Designing a nanobody against a bacterial HEPN domain

The target is a bacterial HEPN domain-containing protein, or possibly one domain of it, and the binder is a nanobody of 113 residues.

Target sequence: MFEELKKQIDAIDGLRDQTAVSGGFARWRKQTEETLKSLYGDESAEVREFTSIYYTPLFLSCRMGDEAFDEAYRNGLEEARTLLSAIVEKVKRRS

Starting nanobody: DVQLQASGGGSVQAGGSLRLSCVASQNISNFLWMGWYRQVPGSQRERVALIYGDSTFYAGSVEGRFTISRDNAKNSIYLQMNNLKPEDSAVYYCRARANGYYWGQGTQVTVSS

A model of the two together, with the target as the first chain:
Amino acid sequence: MFEELKKQIDAIDGLRDQTAVSGGFARWRKQTEETLKSLYGDESAEVREFTSIYYTPLFLSCRMGDEAFDEAYRNGLEEARTLLSAIVEKVKRRS
Amino acid sequence: DVQLQASGGGSVQAGGSLRLSCVASQNISNFLWMGWYRQVPGSQRERVALIYGDSTFYAGSVEGRFTISRDNAKNSIYLQMNNLKPEDSAVYYCRARANGYYWGQGTQVTVSS
């Protein structure tokens, strides 16, 4: 059911002020992964692409500003929005 | 909100050691990161150490001499400062990223040559 995926997309704005270690983000990430597995299977490209999104800096260094962690988290959320939105639009075109 | 209480500053001779403590009013296991910063008059605060999960990061000027650690049971982080130098003299602050950004009050470290 793609209505659940749309709910997961809509939830992203409320996550932006949380962190990669927050309970709300963890629940959203798990629920979204399970929705994609239900739709496409555990080994699908959709699941693999979603689970490969980073929500932390790719390279940790002592020179990073304190804001780099929040930036990486928000960038990861936007990657998720882009991916999930593309999936939903593909389904809409078929229906 | 989160309150952070830094302590352990004092005066020491060059080559000496001090250990700073920072106690949080909330469970730090839920914080994204915590760190130690220092400030000399007329300068911006600089980060000297950061703890993020199991990872630690240090400014080059203190690497090998300072060690940040975390004790979740005591809601505390620490900064062990060894082989102290006069240029380490500053007010030291702890900072946390929790549901927002929080600063502790400073603790003065003075290193005599």

The site on the target spans loop residues Gln18 to Val21, much of the loop from Thr56 to Asp66, and helical residues Glu67, Phe69 and Asp70. Numbering runs sequentially along each chain, with no antibody scheme applied.

Every structure and outcome here is a model's prediction, plausible but never measured. All mutations are in the nanobody, and each variant is built on and compared with the incumbent, the best design so far.

1. Should p.Phe31Trp, p.Tyr52Ser and p.Arg97Asp together bind worse than the starting design? Prediction: yes, far worse. In the starting nanobody, Phe31 in CDR1 grazes target Val21, and Tyr52 in CDR2 rests against target Thr56, Leu60 and Phe69. Arg97 in CDR3 forms a salt bridge with target Asp70, despite lying near the target's positive Arg74. The variant has no reliable placement. Losing a ring and putting an acid opposite an acid could both contribute.

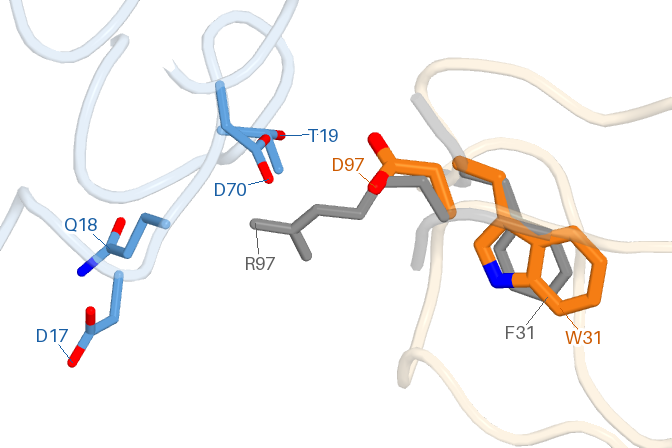
The p.Arg97Asp and p.Phe31Trp mutations are overlaid on the earlier pose near target Thr19 and Asp70, with old side chains gray, new ones orange and target residues blue. Only one of the repeated predictions is pictured each time, with dashes for its possible hydrogen bonds; some don't hold up in repeat predictions, and the text doesn't count them.

2. Does p.Trp33Tyr strengthen, weaken or preserve binding? Prediction: it weakens it. Trp33 in CDR1 lies against target Asp66 and Phe69, and with tyrosine the model cannot settle on a pose. Being aromatic is apparently not enough, and tryptophan's broader double ring may be needed to cover this patch.

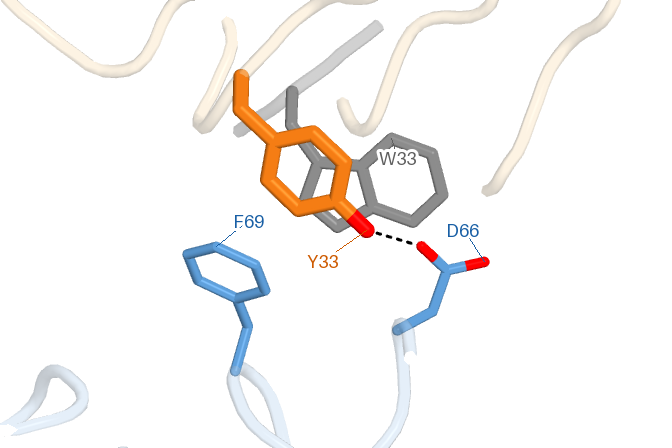
The p.Trp33Tyr mutation is shown with target Asp66 and Phe69.

3. With p.Arg97Thr, does the nanobody become less sticky? Prediction: yes, much less, and its placement becomes uncertain. Threonine is short and neutral, so it cannot reproduce the salt bridge to target Asp70. That pairing seems to outweigh any repulsion from target Arg74.

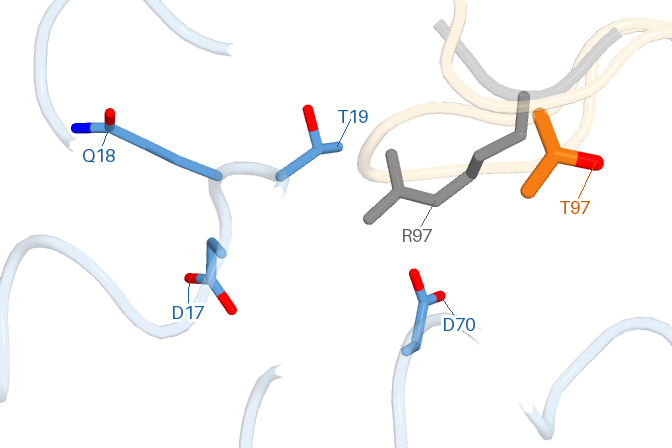
The p.Arg97Thr mutation is overlaid on the earlier pose near target Thr19 and Asp70.

4. Should we expect poorer binding from p.Phe31Trp, p.Tyr52Thr and p.Tyr101Met? Prediction: yes, far poorer, with no dependable pose. Threonine removes the ring that meets target Phe69, and methionine lacks the hydroxyl through which Tyr101 in CDR3 hydrogen-bonds to target Asp70. The bulkier Trp31 is also present again, so the cause remains open.

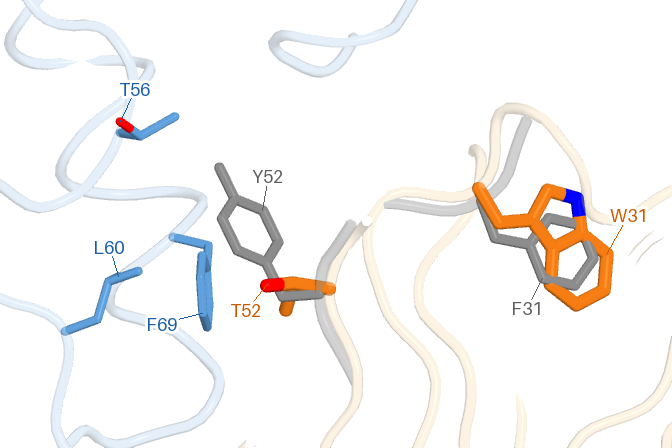
The p.Tyr52Thr and p.Phe31Trp mutations are overlaid on the earlier pose with target Thr56, Leu60 and Phe69.

5. What is the best estimate for p.Leu32Gly, p.Leu50Ile and p.Arg95Tyr? Prediction: much weaker binding. In the incumbent, Leu32 in CDR1 nestles against target Thr19, Val21 and Phe69, Leu50 in CDR2 also meets Phe69, and Arg95 in CDR3 pairs with target Asp66. No convincing complex emerges, plausibly because hydrophobic packing and a charge pair are disturbed together.

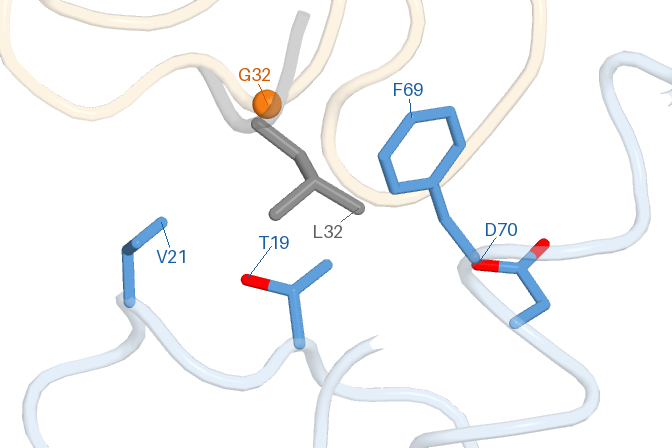
The p.Leu32Gly mutation is overlaid on the earlier pose with target Thr19, Val21 and Phe69.

6. Do p.Trp33Ile and p.Ser55Phe make the binder less sticky? Prediction: yes, by a wide margin, and the pose is unresolved. Isoleucine gives up the flat surface that Trp33 presents to target Asp66 and Phe69. Ser55 in CDR2 only brushes target Leu60, and whether a ring fits there cannot be judged separately.

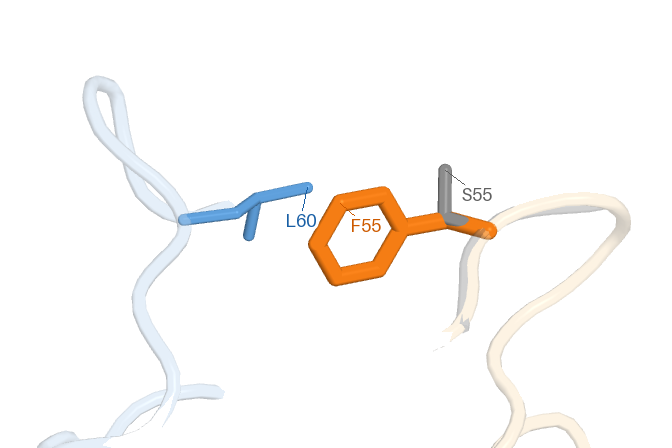
The p.Ser55Phe mutation is overlaid on the earlier pose beside target Leu60.

7. Should p.Phe57Leu bind worse than the incumbent? Prediction: no, it should bind better. Phe57 in CDR2 sits against target Leu60, Ser61 and Cys62, while leucine keeps Leu60 and Ser61 but lets go of Cys62. The contacts alone do not explain the gain, though a smaller hydrophobic side chain may fit this loop more comfortably. This variant becomes the incumbent.

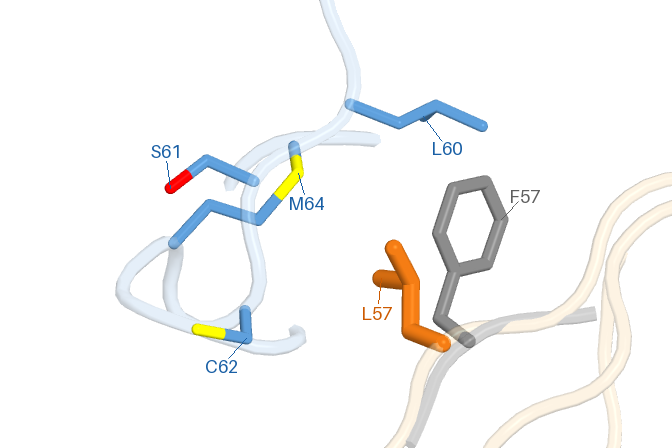
The p.Phe57Leu mutation is shown with target Leu60, Ser61 and Cys62.

8. Do p.Leu32His, p.Trp33Ala and p.Leu57Ala strengthen, weaken or preserve binding? Prediction: they weaken it, leaving no trustworthy pose. Histidine brings polarity to the patch around target Val21 and Phe69, while the alanines strip away side chains that meet target Phe69 and Leu60. Lost hydrophobic surface is a likely reason, but its cost cannot be assigned to one position.

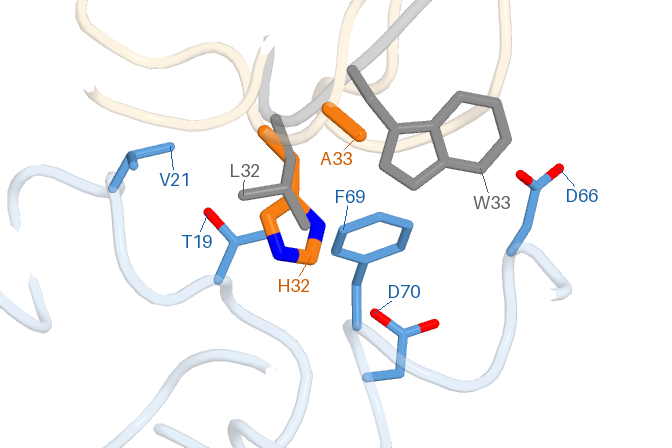
The p.Leu32His and p.Trp33Ala mutations are shown with target Val21, Asp66 and Phe69.

9. Does stickiness fall with p.Asp54Glu and p.Leu57Val? Prediction: no, the nanobody becomes stickier. Position 54 in CDR2 has no lasting contact with either acid. Val57 keeps target Leu60 and trades Ser61 for Cys62. Elsewhere, the nanobody's framework Arg47 gains packing against target Cys62, and its Tyr101 against target Asp66. Compact valine may let the surfaces settle closer, although Glu54 could contribute indirectly. Both mutations carry forward.

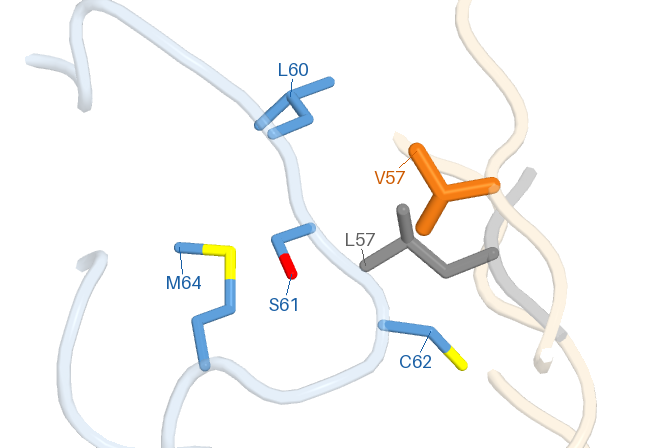
The p.Leu57Val mutation is shown with target Leu60, Ser61 and Cys62.

10. Should p.Arg95Ser bind worse than this new incumbent? Prediction: yes, far worse. Serine has neither the reach nor the charge for Arg95's salt bridge with target Asp66, and the model no longer places the nanobody with confidence. As the only mutation, it is good evidence that this arginine helps anchor the complex.

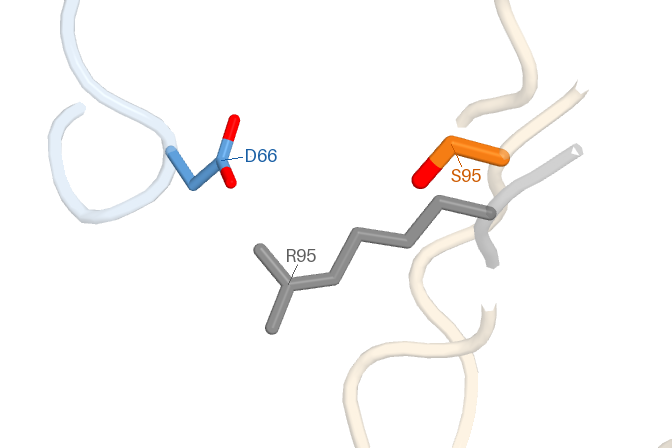
The p.Arg95Ser mutation is shown with target Asp66.

11. How do p.Ser55Arg, p.Ala59Val and p.Tyr101Phe affect binding? Prediction: they roughly preserve it. Arg55 packs against target Leu60, which serine only skimmed, and position 59 in CDR2 still just grazes target Cys62. Phe101 stays against target Asp66 but loses the hydrogen bond to Asp70. A gain may offset a loss, or each effect may be small. The incumbent stays.

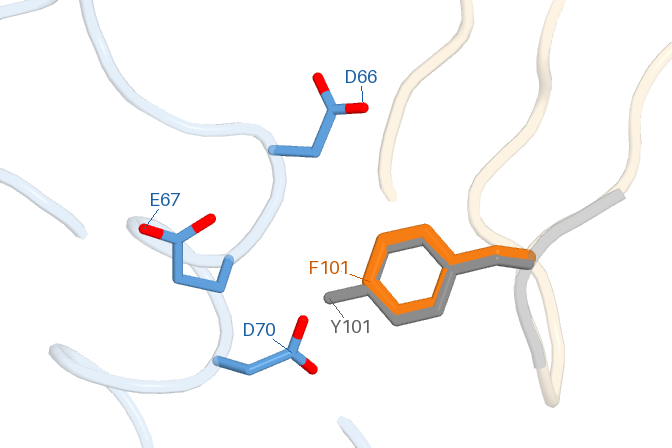
The p.Tyr101Phe mutation is shown with target Asp66, Glu67 and Asp70.

12. With p.Tyr52His and p.Ala59Val, is the binder less sticky? Prediction: yes, much less, with no secure placement. Histidine offers a smaller, more polar ring where Tyr52 spans target Thr56, Leu60 and Phe69. Val59 was tolerated in the previous variant, which casts suspicion on His52 in this setting, but the pairing itself may be the problem.

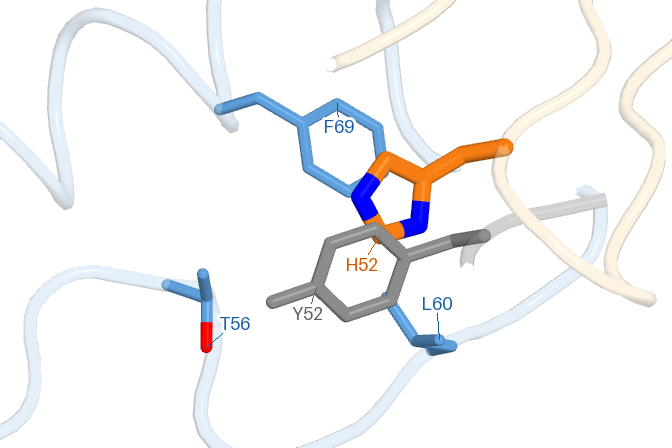
The p.Tyr52His mutation is shown with target Thr56, Leu60 and Phe69.

13. Should p.Leu32Pro, p.Ser55Val and p.Arg97Thr bind worse than the incumbent? Prediction: yes, far worse. The nanobody is modelled in a different pose, with Pro32 against target Ala45, Val55 against target Ala86, Glu89, Lys90 and Arg93, and Thr97 hydrogen-bonded to target Glu49. Losing the original hold on target Phe69 and Asp70 may prompt the move, and the new contacts do not compensate.

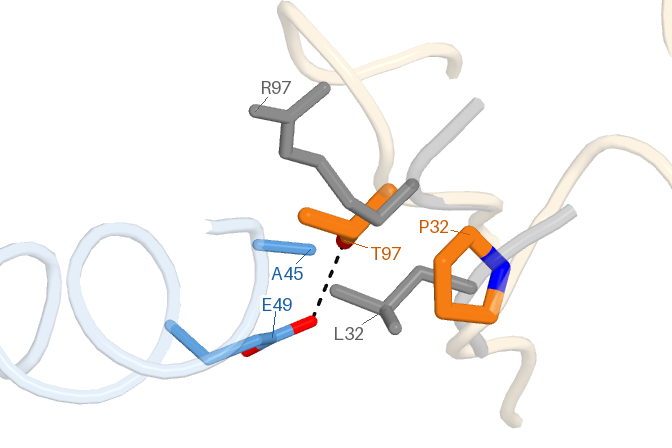
The p.Arg97Thr and p.Leu32Pro mutations are shown near target Ala45 and Glu49, with the old binder overlaid on the new pose.

14. Do p.Tyr52His, p.Gly53Leu and p.Ser55Arg strengthen, weaken or preserve binding? Prediction: they strengthen it. His52 keeps target Phe69 but gives up Thr56 and Leu60, and Leu53 in CDR2 makes no stable contact. Arg55 lies along target Leu60 and hydrogen-bonds to the backbone of target Pro57. His52 and Arg55 each appeared earlier without a gain, so context seems to matter: arginine may cover what the smaller ring leaves open, while Leu53 may reshape the nanobody's loop. All three carry forward.

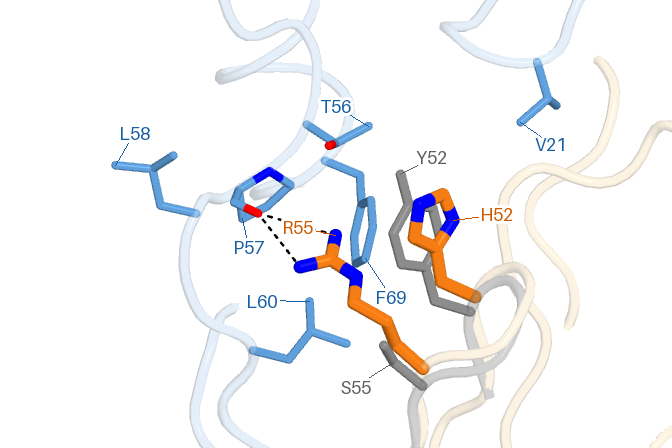
The p.Tyr52His and p.Ser55Arg mutations are shown with target Pro57, Leu60 and Phe69.

15. Do p.Leu50Ile and p.Arg97His reduce stickiness? Prediction: yes, greatly. Ile50 leaves target Phe69 and merely brushes Cys62, while His97 replaces the salt bridge to target Asp70 with a hydrogen bond. The nanobody's Tyr101 gains a bond to the backbone of target Asp66, but its Arg47 loses one to that of Cys62. Isoleucine's different branching and histidine's largely neutral ring could both be costly.

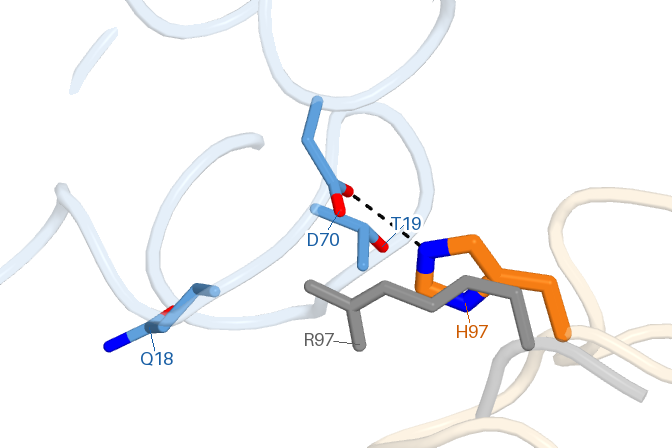
The p.Arg97His mutation is shown with target Gln18, Thr19 and Asp70.

16. Should we expect worse binding from p.Leu50Ser and p.Arg55Val? Prediction: yes, far worse, with no well-defined pose. Serine removes the hydrophobic bulk facing target Phe69, and valine's side chain cannot hydrogen-bond to the backbone of target Pro57. Either loss could matter.

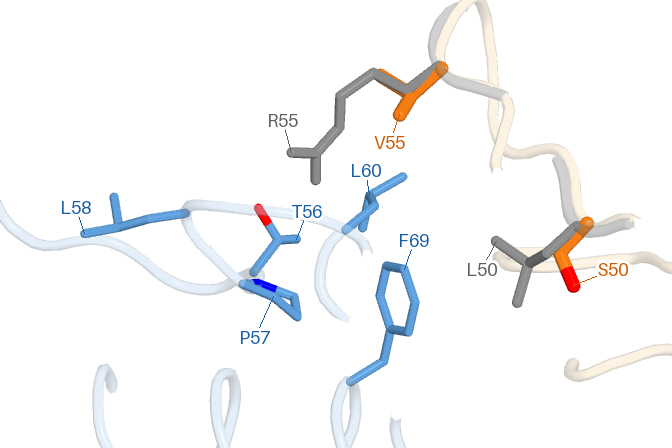
The p.Arg55Val and p.Leu50Ser mutations are overlaid on the earlier pose with target Pro57, Leu60 and Phe69.

17. What is the estimate for p.Leu50Asn, p.Arg55Lys and p.Tyr101Arg? Prediction: much weaker binding, and the placement is unreliable. Asparagine puts a polar group beside target Phe69, and lysine keeps arginine's charge with different hydrogen-bonding geometry. Arg101 might seem suited to target Asp66 and Asp70, but it removes a ring, and the nanobody's other arginines already serve both acids. The effects cannot be separated.

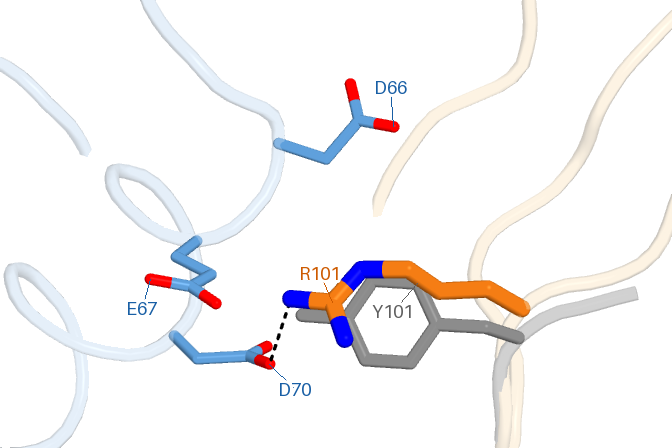
The p.Tyr101Arg mutation is shown with target Asp66, Glu67 and Asp70.

18. With p.Arg55Met, p.Tyr58Val and p.Arg97His, does the binder become less sticky? Prediction: yes, less sticky. Met55 keeps target Leu60 but loses the bond to Pro57, and position 58 in CDR2 still only skims target Cys62. His97 touches and hydrogen-bonds to target Asp70 without a salt bridge. Elsewhere, the nanobody's His52, Ala59 and Tyr101 gain contacts, while its Arg47, Leu50 and Val57 lose some. The new contacts apparently cannot repay those losses and the two missing arginines.

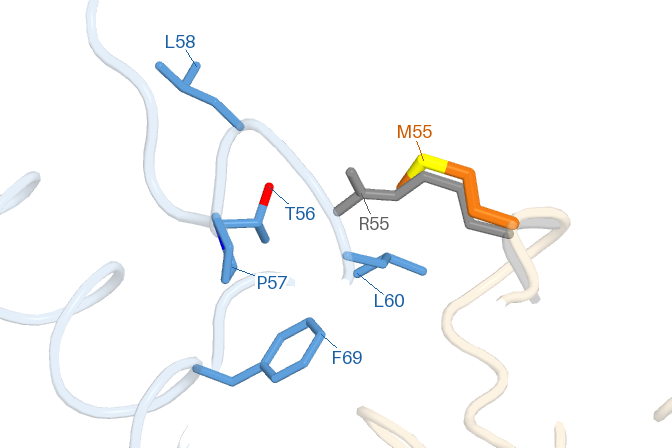
The p.Arg55Met mutation is shown with target Pro57, Leu58 and Leu60.

The best design overall is variant 14, predicted to bind far better than the start, with a confidently modelled interface. It differs by p.Tyr52His, p.Gly53Leu, p.Asp54Glu, p.Ser55Arg and p.Phe57Val, all in CDR2.

Final nanobody: DVQLQASGGGSVQAGGSLRLSCVASQNISNFLWMGWYRQVPGSQRERVALIHLERTVYAGSVEGRFTISRDNAKNSIYLQMNNLKPEDSAVYYCRARANGYYWGQGTQVTVSS

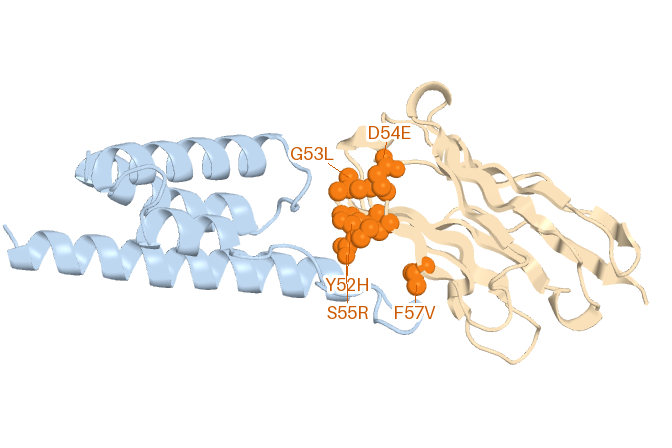
The whole final complex is shown with the target pale blue, the binder pale orange and the side chains that differ from the start as orange spheres.

What does this target want from a binder? The predictions favor arginines opposite its acids: Arg95 for target Asp66 and Arg97 for target Asp70, with the nanobody's Tyr101 touching both. Framework Tyr37 and Arg47 also engage target Asp66, and Arg47 bonds to the backbone of target Cys62 and Met64, though neither framework position was varied.

Around target Phe69, the predictions favor hydrophobic packing from Leu32, Trp33 and Leu50, plus a ring at position 52. Along the target's Pro57 to Cys62 loop, they favor a compact hydrophobic residue at binder position 57 and, in the company of His52 and Leu53, arginine at 55.

They argue against removing the charge at binder positions 95 or 97, shrinking Trp33, or adopting His52 without regard to its neighbors. Every variant that replaces Leu32 or Leu50 also fares worse, although always alongside other mutations, so the predictions favor keeping both leucines.